Side-chain changes in a minibinder designed against chorismate mutase

The target was chorismate mutase from Alphaproteobacteria.

Target sequence: MTELTKPDDCKSMEELRHQIDKLDIKIVKLLAKRSKFIDRATDLKSINGMPARIPDRIESVVSNAREAAQELDLDSDLVEKIWRILIEWSIQREAEIIREE

Starting binder sequence: NEEKAALNAFLTILIAMAYGNLQSLQRRLARLSAEEAGAGKKEKKEIKKQKRKVRARIRETRSQIRWAERERRKLN

Structure prediction before any mutation:
């Protein structure tokens, strides 16, 4: 069962901790999936002669993440800082195979 | 509390990723320095330009690490 119990429905600290652990695993799984899409993007960039670092795309990705954070009542500045670290990680992974710039 | 524990775990992952980014950038800087040593005048100018960009990214990455570590410390 991968469904999460709502925070207000957790009846004990043990139950709450369990739900948080499940959420953390989901986050890791999403990061792993994102990495697979980054690897596919590397292949396509290689075919098209594109570099790993594309400034306009970086800013677009950050803008989309900030907008999503705002819609979900999450601090947009926090989300931007998180996403810039993730994007850099992705670029460095791609740059092992294709030119960075 | 438990929200703090979850955020601590996420920030720990993020810090690890940022340190990985720093290591990759430092390796790239070292490679560029090695290439510069054997390069001609025109190539050296381009390599120095690239090294300046990498150093700027290293500074940004260090700032991101400091930020994430400060946020994690606030949870303790």

Every structure and outcome described here was predicted by computation, and none was measured.

Trial 1. The change p.Leu14Trp was a predicted loss for binding relative to the starting design, the first incumbent. Leu14, in the binder's first helix, had rested against target Ile82 and Ile85, whereas the tryptophan variant could not be placed reliably on the target. The rigid indole ring may have been too bulky for this hydrophobic site. Leucine was retained.

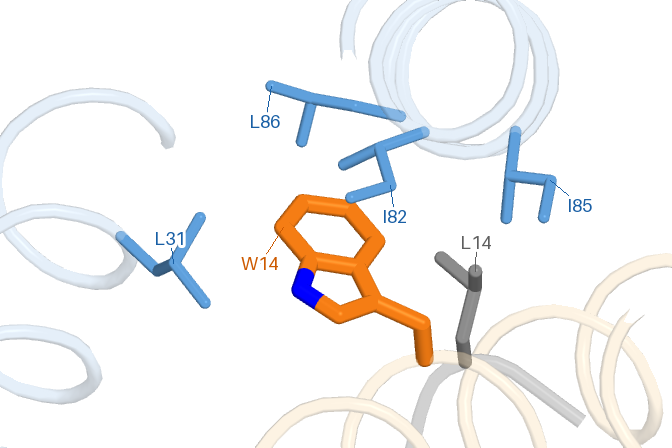
The change p.Leu14Trp near target Leu31, Ile82, Ile85 and Leu86, with the old side chain in gray, the new one in orange and target residues in blue. Here and below, any dashes link polar atoms that lie close in one sampled model; the text goes by what most predictions agree on, which may be fewer bonds.

Trial 2. The effect of p.Leu25Val on predicted binding was neutral. Farther along the first helix, Leu25 had packed against target Gln92, and the shorter valine only grazed Glu88 and Gln92. Since loosening this contact made little difference, the leucine had probably contributed little. The incumbent stood.

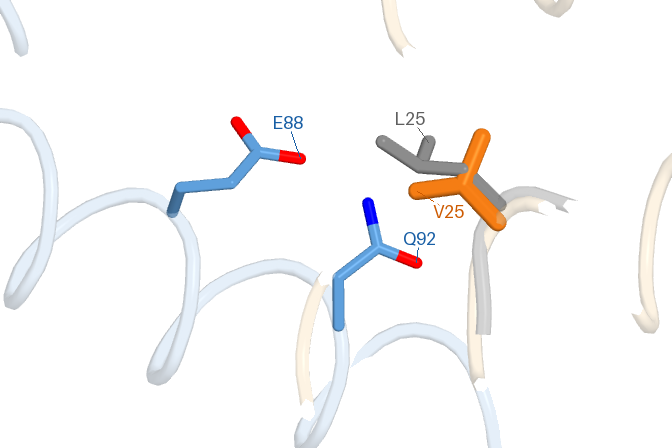
The change p.Leu25Val beside target Glu88 and Gln92.

Trial 3. Predicted affinity for the p.Asn21Trp/p.Gln64Glu variant fell sharply. Binder Asn21 had hydrogen-bonded to the backbone of target Ile85 and Trp89 while packing against Glu88 and Trp89. Gln64, in the second helix, had lain against target Ile85. No dependable binding arrangement emerged for the variant. Replacing a small amide with a large ring could have disrupted the backbone bonds, but a new charge beside an isoleucine could also have been costly. Neither change was kept.

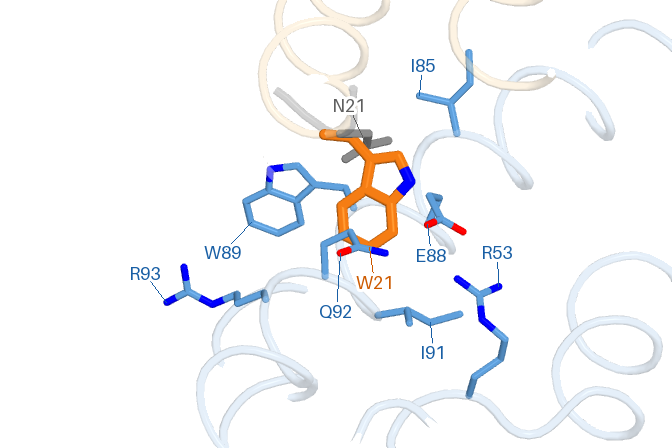
The change p.Asn21Trp, overlaid on the incumbent's pose, near target Ile85, Glu88, Trp89 and Gln92.

Trial 4. Modelled binding by the p.Phe10Asn variant resembled that of the incumbent. Phe10, in the first helix, had packed against target Ile27 and Ile82, while asparagine formed a hydrogen bond to target Asp24 instead. The polar contact may have offset the lost hydrophobic packing, and an aromatic ring was evidently not required here. The incumbent was unchanged.

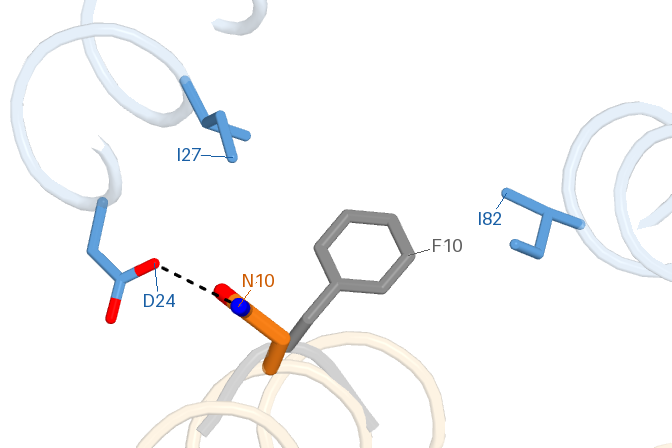
The change p.Phe10Asn among target Asp24, Ile27 and Ile82.

Trial 5. The p.Leu14Met/p.Asn21His/p.Arg57Tyr/p.Trp67Arg variant's engagement with the target was predicted to fade severely. Besides altering the binder's contacts at Leu14 and Asn21, it replaced two residues of the second helix. Arg57 had formed salt bridges with target Glu100 and Glu101, despite lying close to the like-charged target Arg53, and Trp67 had covered target Leu78 and Lys81. The variant's position on the target was uncertain. With so much of the interface disturbed, no single change could be blamed, and all were discarded.

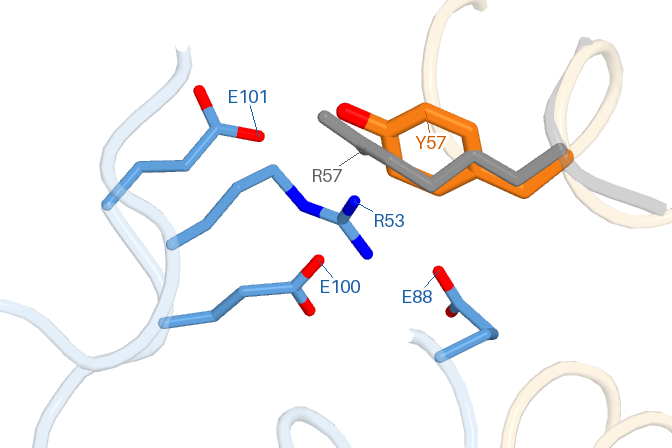
The change p.Arg57Tyr, overlaid on the incumbent's pose, near target Arg53, Glu100 and Glu101.

Trial 6. The pair p.Ala9Asn/p.Phe10Trp was binding-neutral in the prediction. Binder Ala9 had scarcely reached target Asp24, and asparagine hydrogen-bonded to it. At position 10, tryptophan kept the contact with target Ile27 but exchanged Ile82 for Leu31. This part of the target apparently had room for a larger ring, although the rearranged contacts brought no net benefit. The pair was not adopted.

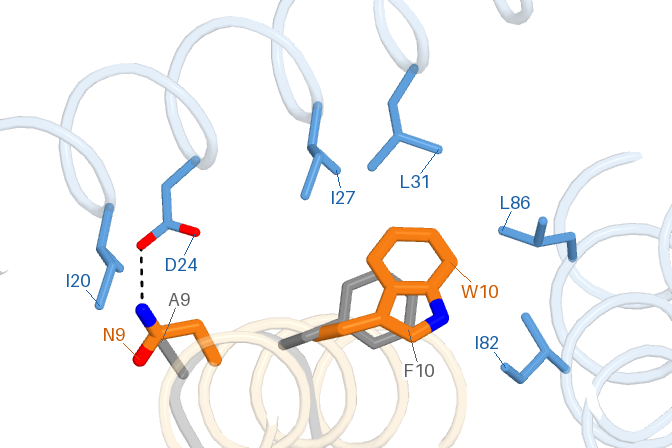
The changes p.Ala9Asn/p.Phe10Trp near target Asp24, Ile27, Leu31 and Ile82.

Trial 7. The effect of p.Glu2Asp/p.Glu3Asp/p.Asn21Glu/p.Arg57Ser on computed binding was strongly detrimental. At the start of the first helix, Glu2 had packed against target Met13 and paired with target Arg17, while Glu3 had brushed Ile20. The variant found no convincing placement. Glutamate at binder position 21 would lack the amide hydrogen-bond donor and bring negative charge close to target Glu88, and serine at 57 could not form salt bridges. Either might have contributed, but their effects were not separated. The incumbent remained.

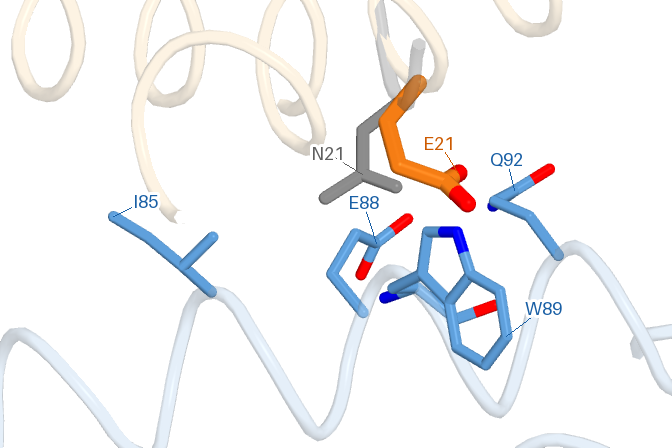
The change p.Asn21Glu, overlaid on the incumbent's pose, near target Ile85, Glu88, Trp89 and Gln92.

Trial 8. Predicted affinity for the p.Glu2Arg variant stayed about the same. The binder's contacts with target Met13 and Arg17 gave way to packing between the new arginine and target Pro7. Tolerance of a charge reversal suggested that the original salt bridge mattered little, as is common for ion pairs exposed to water. The change was not retained.

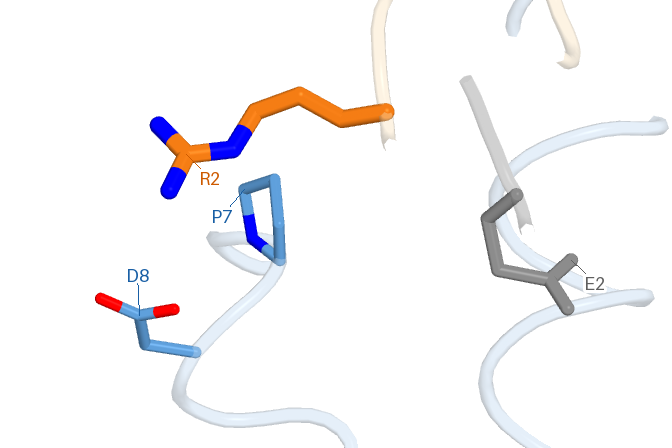
The change p.Glu2Arg near target Pro7 and Asp8, with the earlier binder overlaid on the new pose.

Trial 9. Modelled binding by the p.Leu14Phe/p.Lys53Glu variant trailed that of the incumbent. Binder Leu14 had fitted against target Ile82 and Ile85, and Lys53, in the binder's second helix, had formed a salt bridge with target Glu101. The variant could not be positioned with confidence. A ring at position 14 recalled the possible crowding in trial 1, but turning an attractive charge pair into a repulsive one was also a plausible cause. Both changes were dropped.

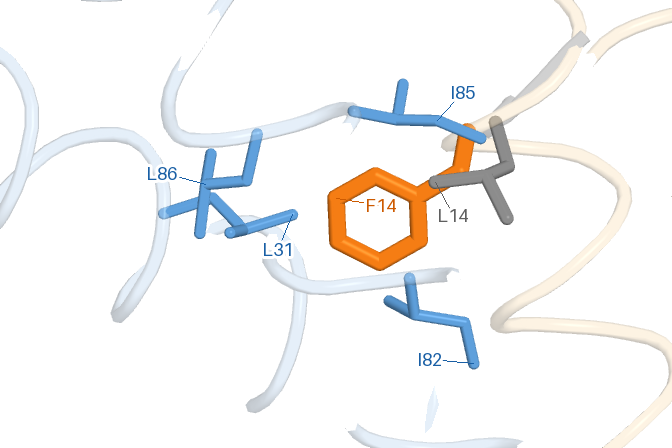
The change p.Leu14Phe near target Leu31, Ile82, Ile85 and Leu86.

Trial 10. The p.Gln50Asn variant's engagement with the target was expected to remain steady. Neither glutamine nor asparagine at this position in the second helix made a persistent contact with the target, so shortening the side chain probably had little to disturb. The incumbent stood.

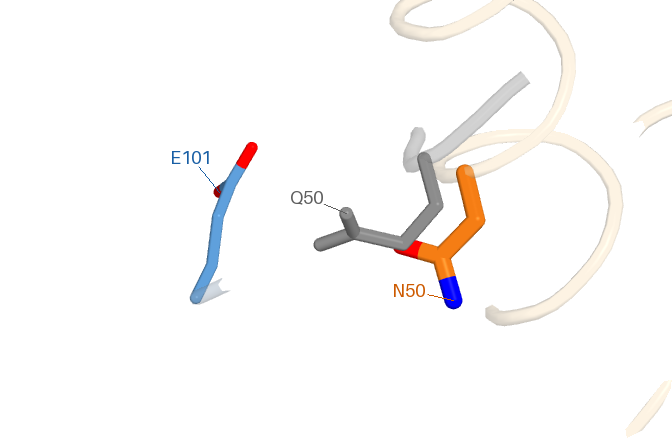
The change p.Gln50Asn, shown with target Glu101.

Trial 11. The change p.Leu25Phe was a predicted gain for binding. Whereas binder Leu25 had packed only against target Gln92, phenylalanine lay against both Glu88 and Gln92. Glutamate and glutamine carry methylene groups beneath their polar tips, and a broad ring can cover these. Such coverage would explain why phenylalanine helped where the smaller valine had not. This variant became the incumbent.

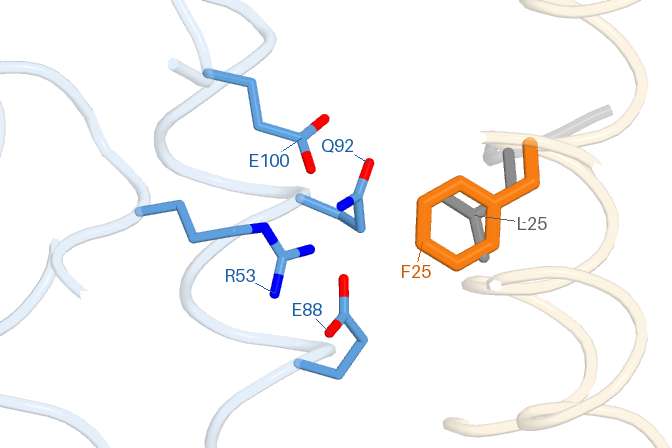
The change p.Leu25Phe near target Arg53, Glu88, Gln92 and Glu100.

Trial 12. The effect of p.Ala6Ser/p.Leu14His/p.Met17Leu/p.Asn21Phe on predicted binding was severely detrimental. All four changes lay in the first helix. In the incumbent, Ala6 had no lasting contact, but Leu14 packed against target Ile82, Ile85 and Leu86, Met17 against Leu86 and Trp89, and Asn21 against Glu88 and Trp89. No trustworthy complex was obtained for the variant. A polar ring among hydrophobic residues, a branched replacement for flexible methionine and added bulk at position 21 could each have spoiled the fit. None was carried forward.

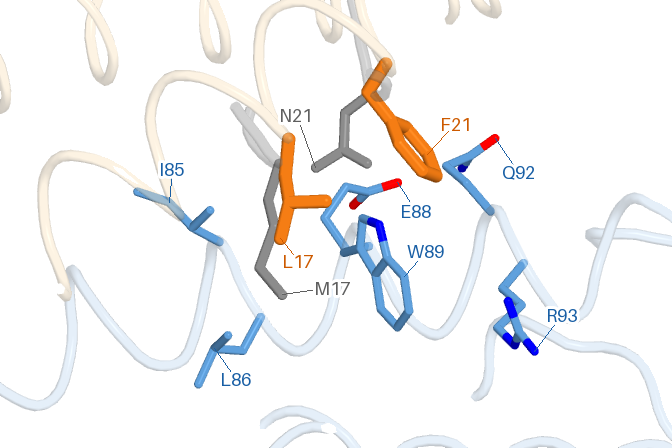
The changes p.Met17Leu/p.Asn21Phe, overlaid on the incumbent's pose, near target Ile85, Leu86, Glu88 and Trp89.

Trial 13. Predicted affinity for the p.Glu2Asp variant was essentially unchanged. Binder Glu2 had no stable contact in the current incumbent, and aspartate settled against target Pro7. As with arginine, placing a charged side chain against this proline seemed to offer little. Glutamate was retained.

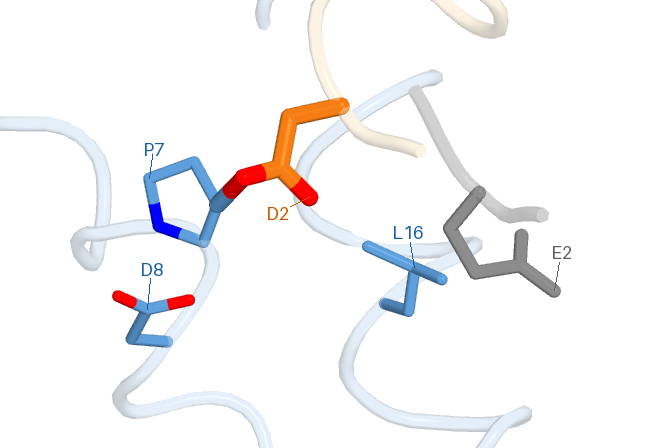
The change p.Glu2Asp near target Pro7, Asp8 and Leu16, with the earlier binder overlaid on the new pose.

Trial 14. Modelled binding by the p.Ala9Met/p.Leu14Ile variant surpassed that of the incumbent. Methionine at binder position 9 packed against target Asp24, as alanine did in the incumbent. Isoleucine at 14 kept the contacts with target Ile82 and Ile85 but gave up Leu86. These contacts did not explain the gain, and neither change was tested alone. Both were carried into the new incumbent.

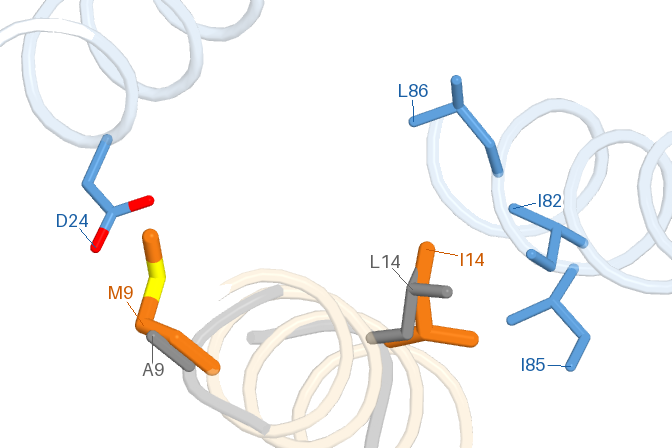
The changes p.Ala9Met/p.Leu14Ile near target Asp24, Ile82, Ile85 and Leu86.

Trial 15. The p.Arg28Ala variant's engagement with the target was predicted to hold steady. Arg28, in the first helix, had hydrogen-bonded to target Gln92 and formed a salt bridge with Glu100. Alanine maintained neither interaction, and the bridge from binder Arg57 to Glu100 also disappeared. These polar contacts thus appeared dispensable, perhaps because water could replace them at little cost. The incumbent kept its arginine.

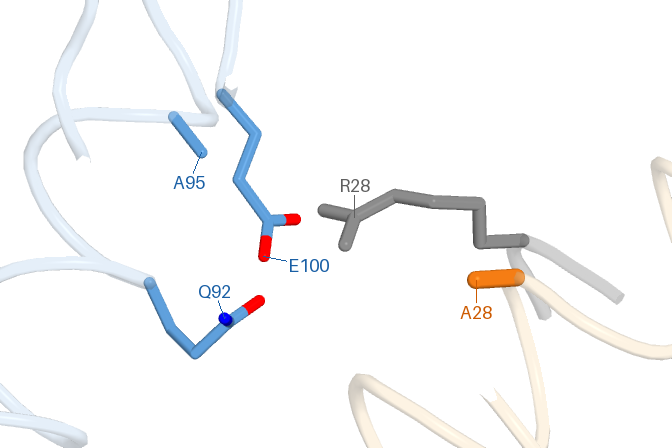
The change p.Arg28Ala near target Gln92, Ala95 and Glu100.

Trial 16. The change p.Glu2Phe was a computed gain for binding. Binder Glu2 had made no sustained contact, whereas phenylalanine nestled against target Pro7, Leu16, Gln19 and Ile20. Burial of this largely nonpolar patch was the likely benefit, since arginine and aspartate had reached only Pro7 and made no difference. The variant became the incumbent.

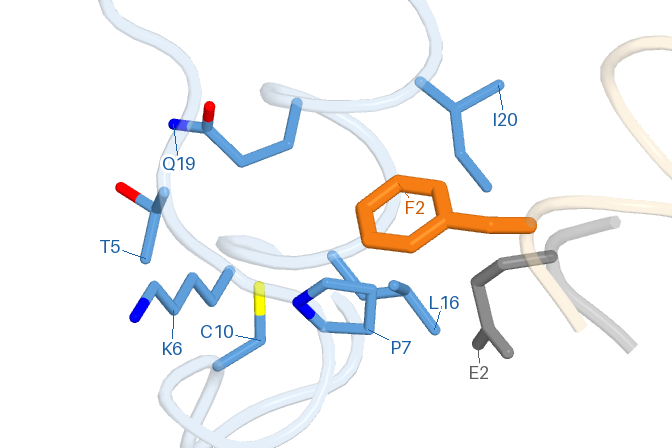
The change p.Glu2Phe among target Pro7, Leu16, Gln19 and Ile20, with the earlier binder overlaid on the new pose.

Trial 17. The effect of p.Met9Ile/p.Phe10Tyr/p.Ala18Ser/p.Phe25Tyr on predicted binding was highly detrimental. In the incumbent's first helix, Met9 had met target Asp24, and Phe10 had sat among Ile27, Leu31, Ile82 and Trp83. Ala18 had skimmed target Ile85, and Phe25 had covered Glu88 and Gln92. The variant had no well-defined placement. Three of the changes added hydroxyl groups, which are costly to bury without a partner. Position 10 had earlier tolerated both polarity and bulk, however, so the cause remained unclear. The set was rejected.

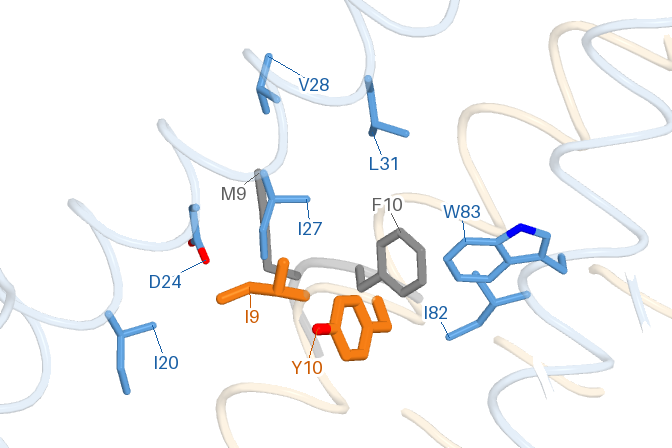
The changes p.Met9Ile/p.Phe10Tyr near target Asp24, Ile27, Leu31, Ile82 and Trp83.

Trial 18. Predicted affinity for the p.Leu7Ile/p.Asn21His/p.Arg57Tyr/p.Glu71Thr variant dropped steeply. Binder position 7 still packed against target Leu78, and position 71 still just reached it. His21 touched target Ile85, Glu88, Trp89 and Gln92 and kept the backbone hydrogen bond to Trp89, but lost the one to Ile85. Tyr57 only skirted target Arg53 and Glu100, forfeiting the salt bridges to Glu100 and Glu101. Elsewhere, binder Phe10 lost contact with target Trp83, and binder Phe25 and Arg28 lost their packing and hydrogen bond, respectively, with Gln92. The larger histidine may have displaced the helix, although its effect was not isolated. The incumbent remained.

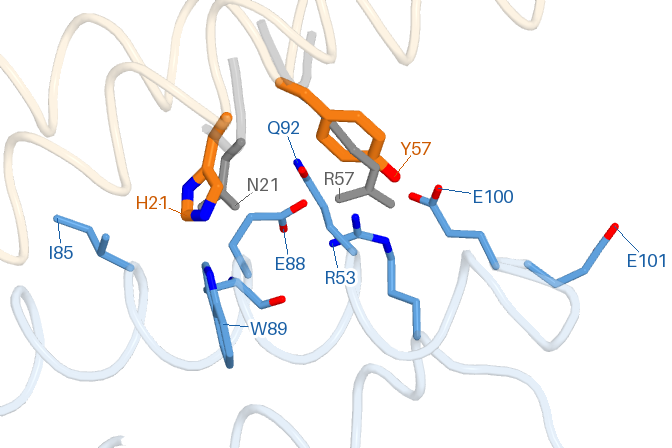
The changes p.Asn21His/p.Arg57Tyr near target Arg53, Ile85, Trp89, Gln92, Glu100 and Glu101.

Trial 19. Modelled binding by the p.Phe10Ile/p.Ile14Ala/p.Met17Tyr/p.Arg28Asn variant exceeded that of the incumbent. The smaller residues at binder positions 10 and 14 each retained contact only with target Ile82, which binder Leu11 no longer packed against. Tyr17 kept methionine's contacts with target Leu86 and Trp89 and extended to Leu31, previously contacted by binder Phe10. Asn28 preserved the hydrogen bond to target Gln92 without the salt bridge to Glu100. Trimming positions 10 and 14 may have made room for the tyrosine, but the gain could be assigned only to the set. All four changes were kept.

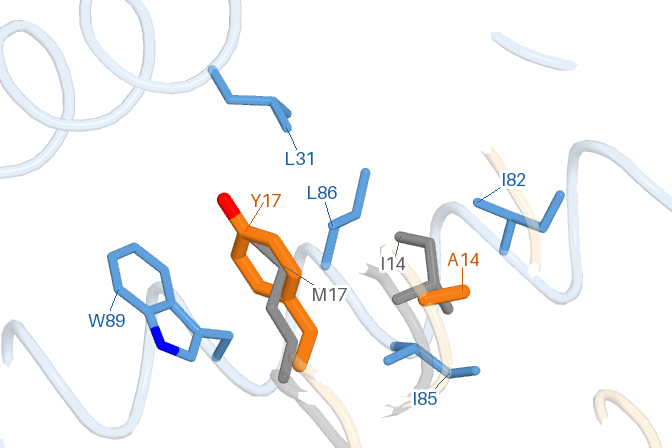
The changes p.Ile14Ala/p.Met17Tyr near target Leu31, Ile82, Ile85, Leu86 and Trp89.

The variant from trial 19 was the best design overall. Relative to the start it carried p.Glu2Phe/p.Ala9Met/p.Phe10Ile/p.Leu14Ala/p.Met17Tyr/p.Leu25Phe/p.Arg28Asn. Its interface was modelled with confidence, and its predicted binding was far better than that of the starting design.

Final binder sequence: NFEKAALNMILTIAIAYAYGNLQSFQRNLARLSAEEAGAGKKEKKEIKKQKRKVRARIRETRSQIRWAERERRKLN

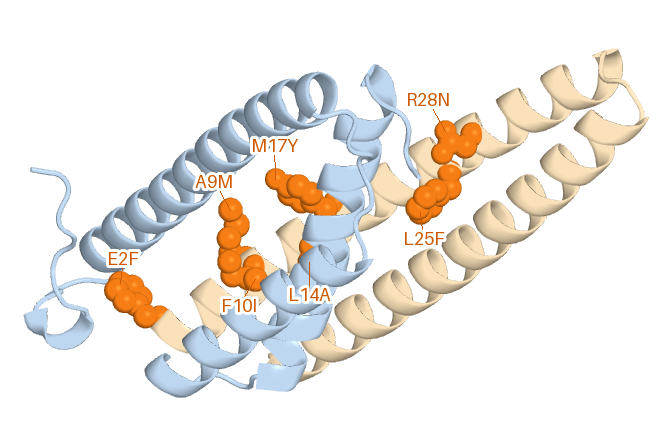
The final complex, with the target in pale blue, the binder in pale orange and side chains that differ from the start as orange spheres.

For this target, the predictions favored a largely hydrophobic first helix with a ring near each end of its binding face. Phenylalanine at binder position 2 covered target Pro7, Leu16 and Ile20, and phenylalanine at 25 covered Glu88 and Gln92. Each helped as a single change. Between them, the favored combination placed Met9 against target Asp24, Ile10 and Ala14 against Ile82, and Tyr17 against Leu31, Leu86 and Trp89. Position 10 accepted varied side chains, whereas position 14 fared best with small or branched aliphatic ones, and every variant with a ring there had weaker predicted binding.

The predictions also favored keeping binder Asn21, with its hydrogen bonds to the backbone of target Ile85 and Trp89. Every variant that replaced it fared far worse, although each carried other changes too. The same qualified caution applied to the second helix, where Lys53 and Arg57 supplied positive charge for target Glu101, Gln64 lay against Ile85, and Trp67 covered Leu78, Lys81 and Ile82. Salt bridges from binder positions 2 and 28 appeared optional. The changes to avoid, on this evidence, were rings at position 14, replacement of Asn21 and, less certainly, loss of the positive charges facing target Glu101.